# Side-chain preferences of a minibinder against a Brevibacillus sporulation protein

The binder covers a surface of a Brevibacillus sporulation protein made of several β-strands and the helices that flank them. The strands expose valines and tyrosines among charged residues, while the helices are rich in glutamate. Every structure and outcome here is computed, and none rests on a binding measurement.

Target sequence: MTERDGQAAEGEQELLRLYILFGLLFRAAMADWGRVRQVPLKLSYHWFFEELSRWAERQHHRLRRHLRQRGCVLLSARRERGVYVVQYRQRGYVREAVYSIEVLRAECQELARLWIMRQQAPRQDPGAMVPERHARRIGREEGEKAT

Starting binder, 94 residues: MKLLTDKEAKKLLEKILAMFASQKPGVTEAAILLVAAMPYLSMPMKKYFVREVKKLFKKLNKTGPYDFTLREESAGGKVHVSVTIQNKKPDKEN

In silico complex, binder last:
């Protein structure tokens, strides 16, 4: 077995982990949205949950395709005593993987944070500069003070 | 959350290693106990667990019916583990 075969096997395990994470993130976003909808709020947060869940679902589907192309199919998943136990088939082999739910949850939160950060990344659009309170606040405090 | 003392943790590790070695009650149960225990361990004890389990897995992978893999996961500098269990012989191939 070459080094590349070992690296490919490690890569497939990482794809499986990410596939599980995006599935969990999608379900979490949908559940939280269901709860938020029951509370009369002054602002709508529909766009946030919709976009987060849509993104997570797209990644989940993409990763499933990649796993299937590599002969990897999830057979079952169960929650037991704070762990997540999955059974999957990898090119004729049946395997089990045991994960910490606490860790998977923390990783889902990190994925959501990374998604948020990417939404805030600067774009090349000339009109994307929104001089919100930064520019207006400086002008309000004497216009010339902080410029 | 209270951490296990070193004495308690070492006793638990001995039990986990024995479960993997004997395959009783089963290797999945041993893996569940290992993964579930990690949050209750001090950082030095987490490193000790990882080292001892990897050592046992290397031995068992040579002589027994399973391939075990212990993966360390890192998110924000925290030490976590996951376990993969594979039978060495595939089911019938198509």
């Amino acid at each position: 077995m070459t080094e590349r075969d070992g690296q490919a096997a490690e890569g497939e395990q990482e794809l499986l982990r990410l596939y599980i994470l995006f599935g969990l993130l999608f379900r979490a976003a949908m559940a939280d949205w269901g709860r938020v909808r029951q509370v009369p709020l002054k602002l709508s947060y529909h766009w946030f949950f919709e976009e987060l869940s849509r993104w997570a679902e797209r990644q989940h589907h993409r990763l499933r395709r990649h796993l299937r192309q590599r002969g990897c199919v999830l057979l079952s998943a169960r929650r037991e005593r704070g762990v997540y136990v999955v059974q999957y088939r990898q090119r004729g082999y049946v395997r089990e993987a045991v994960y910490s739910i606490e860790v998977l949850r923390a990783e889902c939160q990190e994925l959501a944070r990374l998604w948020i950060m990417r939404q805030q990344a600067p774009r090349q659009d000339p009109g994307a500069m929104v001089p919100e309170r930064h520019a207006r606040r400086i002008g309000r405090e004497e216009g010339e003070k902080a410029t | 959350m209270k951490l296990l003392t070193d004495k308690e943790a070492k006793k638990l590790l001995e039990k986990i290693l024995a479960m993997f070695a004997s395959q009783k009650p089963g290797v999945t149960e041993a893996a569940i106990l290992l993964v579930a225990a990690m949050p209750y361990l001090s950082m030095p004890m987490k490193k000790y667990f990882v080292r001892e389990v990897k050592k046992l897995f290397k031995k068992l992978n040579k002589t027994g019916p399973y391939d075990f893999t212990l993966r360390e996961e890192s998110a924000g500098g925290k030490v976590h583990v996951s376990v993969t269990i594979q039978n060495k012989k595939p089911d019938k191939e198509n």

Each design edits the binder and is compared with its parent, the best design up to that point.

## 1. A31W + S82R

Binder A31, in helix 2, rests against target V98, and S82, in strand 2, against target Y99. The design comes out far behind in the prediction. No reliable binding mode emerges. Either larger side chain could crowd the interface, but their effects cannot be separated.

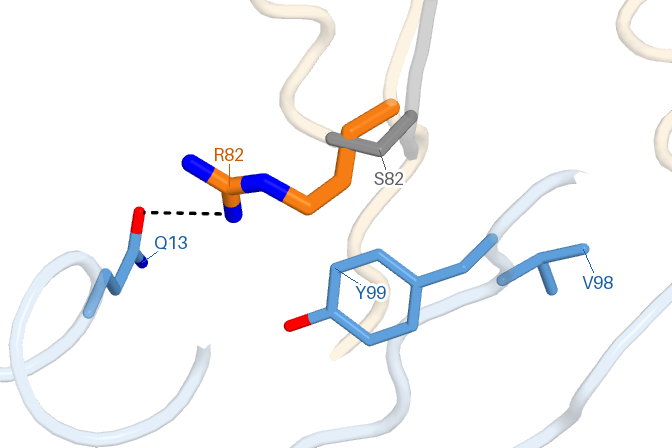
S82R with target Q13, V98 and Y99, showing the old side chain in gray, the new in orange and target residues in blue. Dashes in these pictures mark polar contacts in a single prediction; the discussion ignores those that don't recur across predictions.

## 2. V35L

V35, in helix 2, nestles among target V83, V98, Y99 and S100. Leucine ranks far lower. The binder can no longer be placed with confidence, which suggests that this site fits a compact, β-branched side chain and has little room for a longer one.

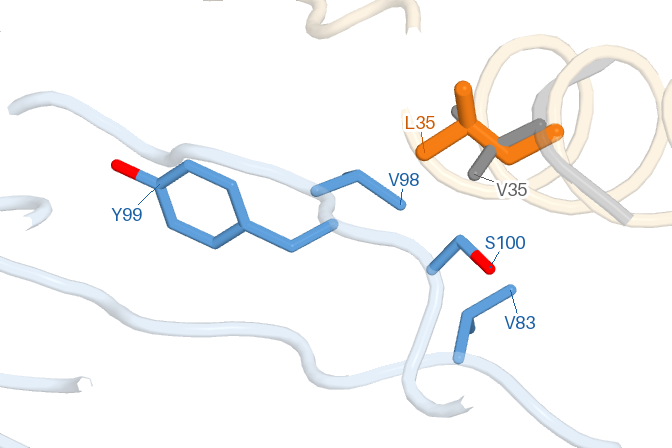
V35L laid onto the parent's pose, with target V83, V98, Y99 and S100.

## 3. T28K

T28, in helix 2, touches target E96 and hydrogen-bonds to it. The edit is predicted to destabilize the complex. Lysine forms a salt bridge with E96 but also approaches target R78, and that repulsion, with the lost hydrogen bond, may outweigh the new pairing.

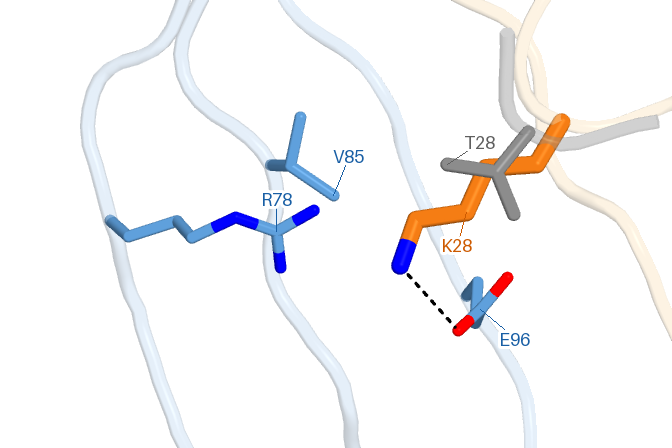
T28K with target R78, V85 and E96.

## 4. I32L + E73D

I32, in helix 2, lies against target V83 and V85. E73, in strand 1, forms a salt bridge with target R17, close to target E14 and E107. The pair strongly underperforms in silico. With no dependable pose, the cause is uncertain: both edits preserve chemical character, so altered branching or shorter reach may be responsible.

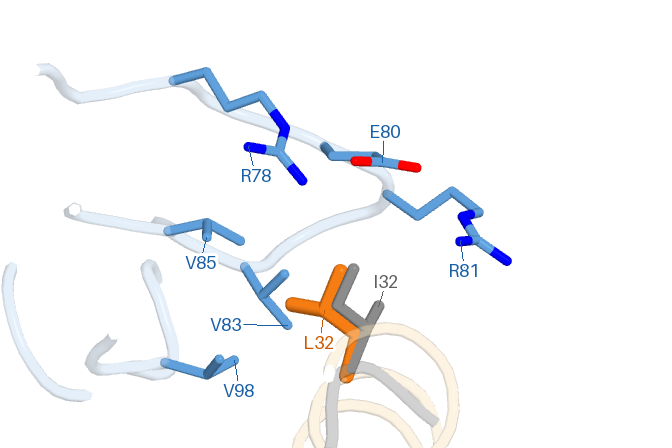
I32L laid onto the parent's pose, with target residues including V83, V85 and V98.

## 5. E29D + R71E

E29, in helix 2, pairs with target R81 near target E80, while R71, in strand 1, grazes target E10, Q13 and E14. This design ranks lower than the parent. D29 holds no lasting contact, and E71 only brushes Q13. The cost could come from the lost salt bridge or from placing an acid beside an acidic helix.

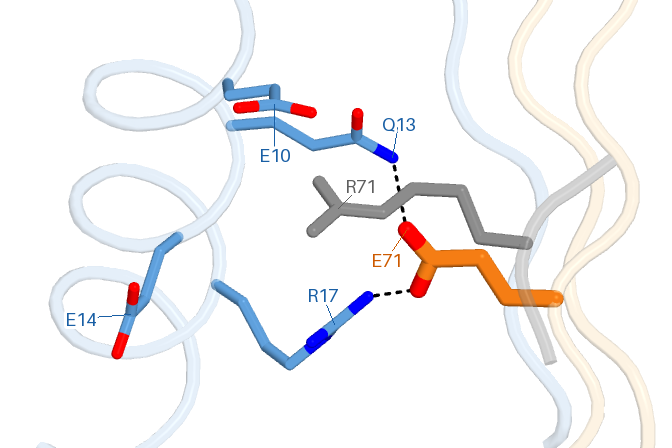
R71E with target E10, Q13, E14 and R17.

## 6. V35S + A75I

V35 occupies the site around target V83 and V98, and A75, in strand 1, just reaches target E107. In the prediction, the design falls far behind. Its placement on the target is unresolved. Serine probably gives up hydrophobic packing, although the bulk of I75 could also contribute.

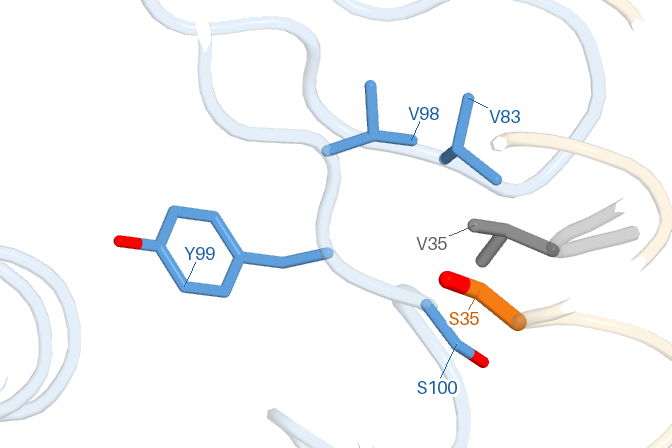
V35S with target V83, V98, Y99 and S100.

## 7. V83R + P90T

Binder V83, in strand 2, shares a backbone hydrogen bond with target V98. Loop residue P90 has no persistent contact. Together the edits are predicted to destabilize the complex greatly.

The pose shifts, and R83 engages target E96 through both its backbone and a salt bridge. Binder I85 loses its backbone bond to E96, S82 leaves target Y99, and E73 parts from target R17. The arginine may draw the paired strands out of register, a loss that new packing by binder H80 and I85 does not appear to offset.

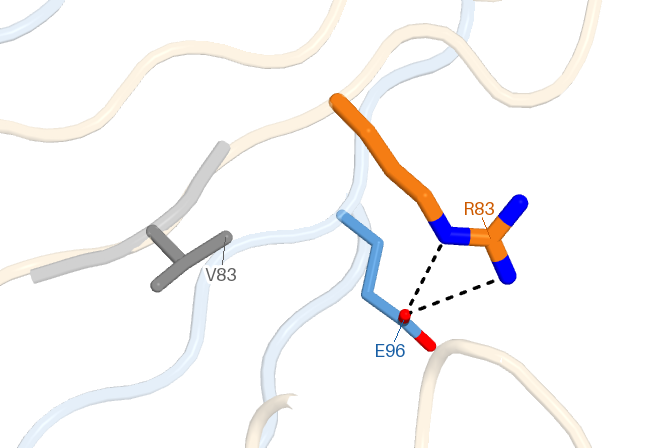
V83R with target E96, the parent laid onto the new pose.

## 8. R71A

R71 makes only glancing contact with target E10, Q13 and E14. Alanine ranks about level with the parent and is not kept. It has no stable contact, so the arginine seems to contribute little in this parent.

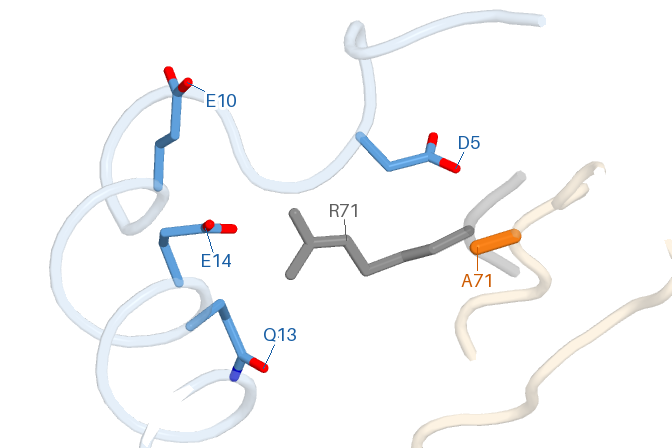
R71A with target D5, E10, Q13 and E14.

## 9. A36L

A36, in helix 2, lightly touches target R81 and V83. Predicted stability is essentially unchanged, and the parent stays. Leucine packs against target R81, G82 and V83, and binder D91 gains contacts with target R89 and V94, but E73 loses its salt bridge to target R17. These changes may cancel.

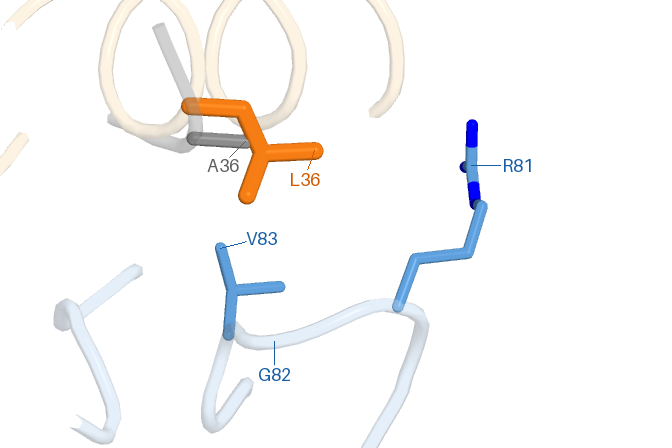
A36L with target R81, G82 and V83.

## 10. T28R

Arginine replaces T28, the hydrogen-bond partner of target E96. The design underperforms in silico by a wide margin. Like lysine, R28 pairs with E96 while lying near target R78, but it does not keep the packing against E96. Binder R71 also comes near target R17. A long cation apparently suits position 28 less than a small hydroxyl side chain does.

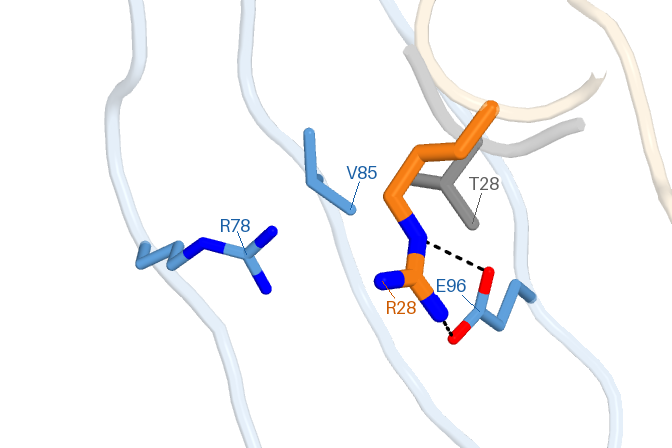
T28R with target R78, V85 and E96.

## 11. M1H + T84I

M1, at the binder's N-terminus, has no regular target partner, and T84, in strand 2, leans on target R95. The design comes out ahead in the prediction and becomes the parent, carrying both edits forward.

I84 packs against target Q13 and A97, while H1 remains uninvolved. Binder N87 gains a backbone hydrogen bond to target V94, and D91 touches that valine and forms a salt bridge with target R89. A larger, hydrophobic, β-branched residue plausibly seats the strand better, though neither edit is tested alone.

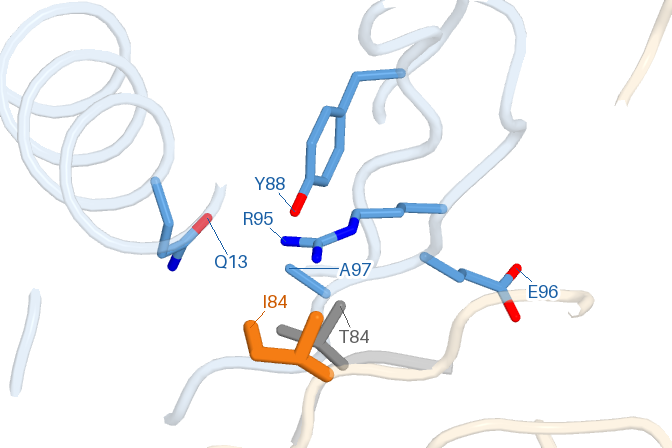
T84I with target Q13, Y88, R95, E96 and A97.

## 12. N87S

N87, in strand 2, bonds backbone to backbone with target V94. Serine performs much like the parent in silico and is not retained. It merely skims target Y93 and V94, and binder E73 loses its bridge to target R17, suggesting that neither lost interaction is essential here.

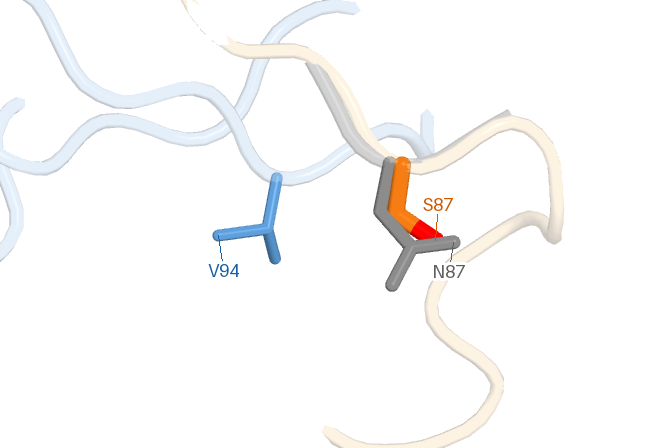
N87S with target V94.

## 13. E29D + N94L

E29 forms a salt bridge with target R81, and the binder's C-terminal N94 grazes target R89. The prediction shows no clear difference, so the parent stands. D29 again loses contact, while L94 remains marginal. The bridge thus looks dispensable, which points to R71E as the liability in design 5, although the parents and partner edits differ.

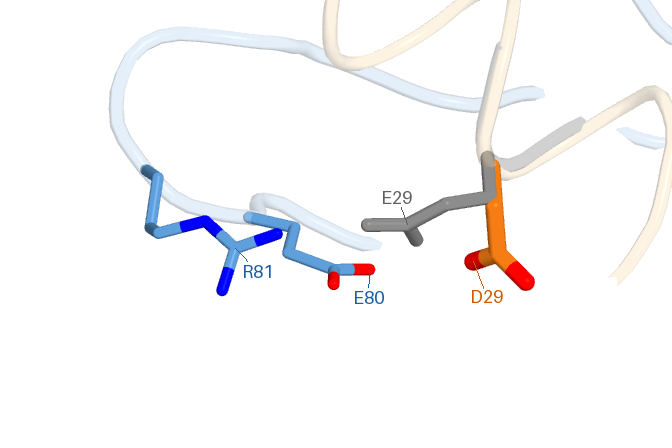
E29D with target E80 and R81.

## 14. I84F + D91N

I84 contacts target Q13 and A97. Loop residue D91 pairs with target R89, touches target V94 and makes a backbone hydrogen bond to target G92. The combination ranks lower and is dropped.

F84 adds contact with target Y99, but N91 keeps only its packing on V94, and binder N87 loses its backbone bond there. The ring may displace the strand, the lost charge may loosen the loop, or both.

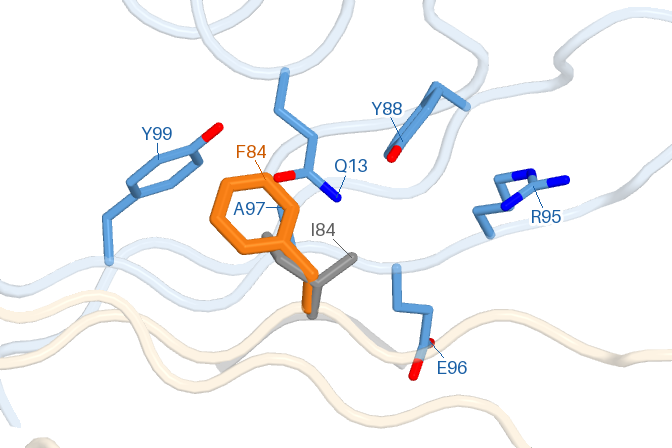
I84F with target residues including Q13, A97 and Y99.

## 15. H80G

H80, in strand 2, lies against target E102 and V103. Glycine outperforms histidine in silico, and this design becomes the parent. G80 scarcely reaches V103, but binder P39 now packs against target E102, and A75 against target A106 and E107. Removing the ring probably lets the surrounding binder surface settle onto this target helix.

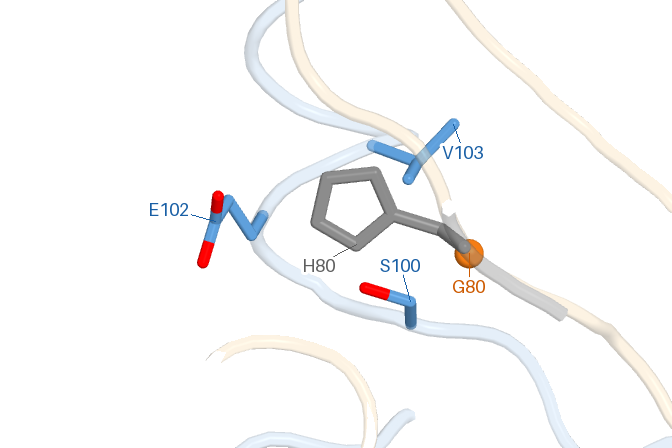
H80G with target S100, E102 and V103.

## 16. L33F

L33, in helix 2, has only slight contact with target R81. The design ranks about the same as the parent, which is kept. Phenylalanine is equally peripheral, so its ring probably finds little to pack against.

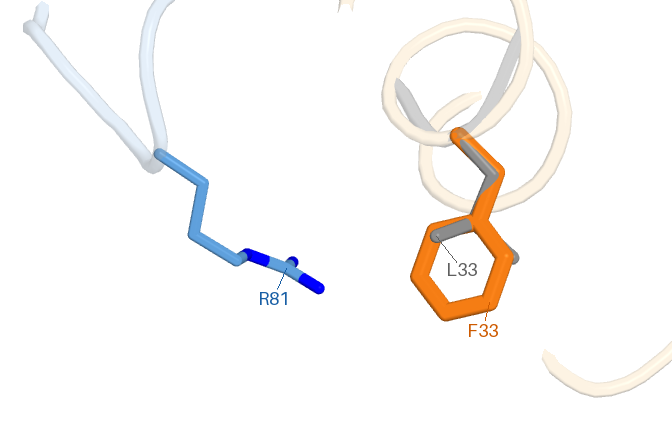
L33F with target R81.

## The best design and what the target favors

Design 15 is the best overall, carrying M1H + H80G + T84I. It ranks far higher than the start, and its interface is predicted with confidence.

Final binder: HKLLTDKEAKKLLEKILAMFASQKPGVTEAAILLVAAMPYLSMPMKKYFVREVKKLFKKLNKTGPYDFTLREESAGGKVGVSVIIQNKKPDKEN

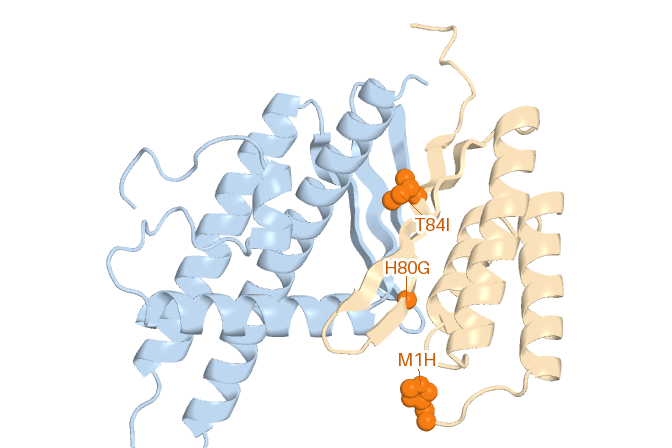
The final complex, with the target in pale blue, the binder in pale orange and side chains that differ from the start as orange spheres.

The predictions favor a binder whose strand 2 extends the target's sheet, with binder V83 and I85 bonded to the backbone of target V98 and E96. Alongside, S82 meets target Y99, and Q86 meets target Y93 and R95. Glycine is preferred to histidine at binder position 80, and the best designs have isoleucine at 84.

On helix 2, compact hydrophobic residues A31, I32 and V35 cover target V83, V85 and V98, while small, polar T28 hydrogen-bonds to target E96. Binder E29, R71, E73 and K78 form salt bridges with target R81, E14, R17 and E102, respectively, though those of E29 and E73 can be lost in designs that rank level.

The predictions argue against leucine at binder position 35 and long cations at 28. Paired edits also caution, less specifically, against bulk at 31, 82 or 84, serine at 35, an acid at 71 and arginine at 83. Even a conservative edit in the closely fitted hydrophobic patch can carry a large predicted cost.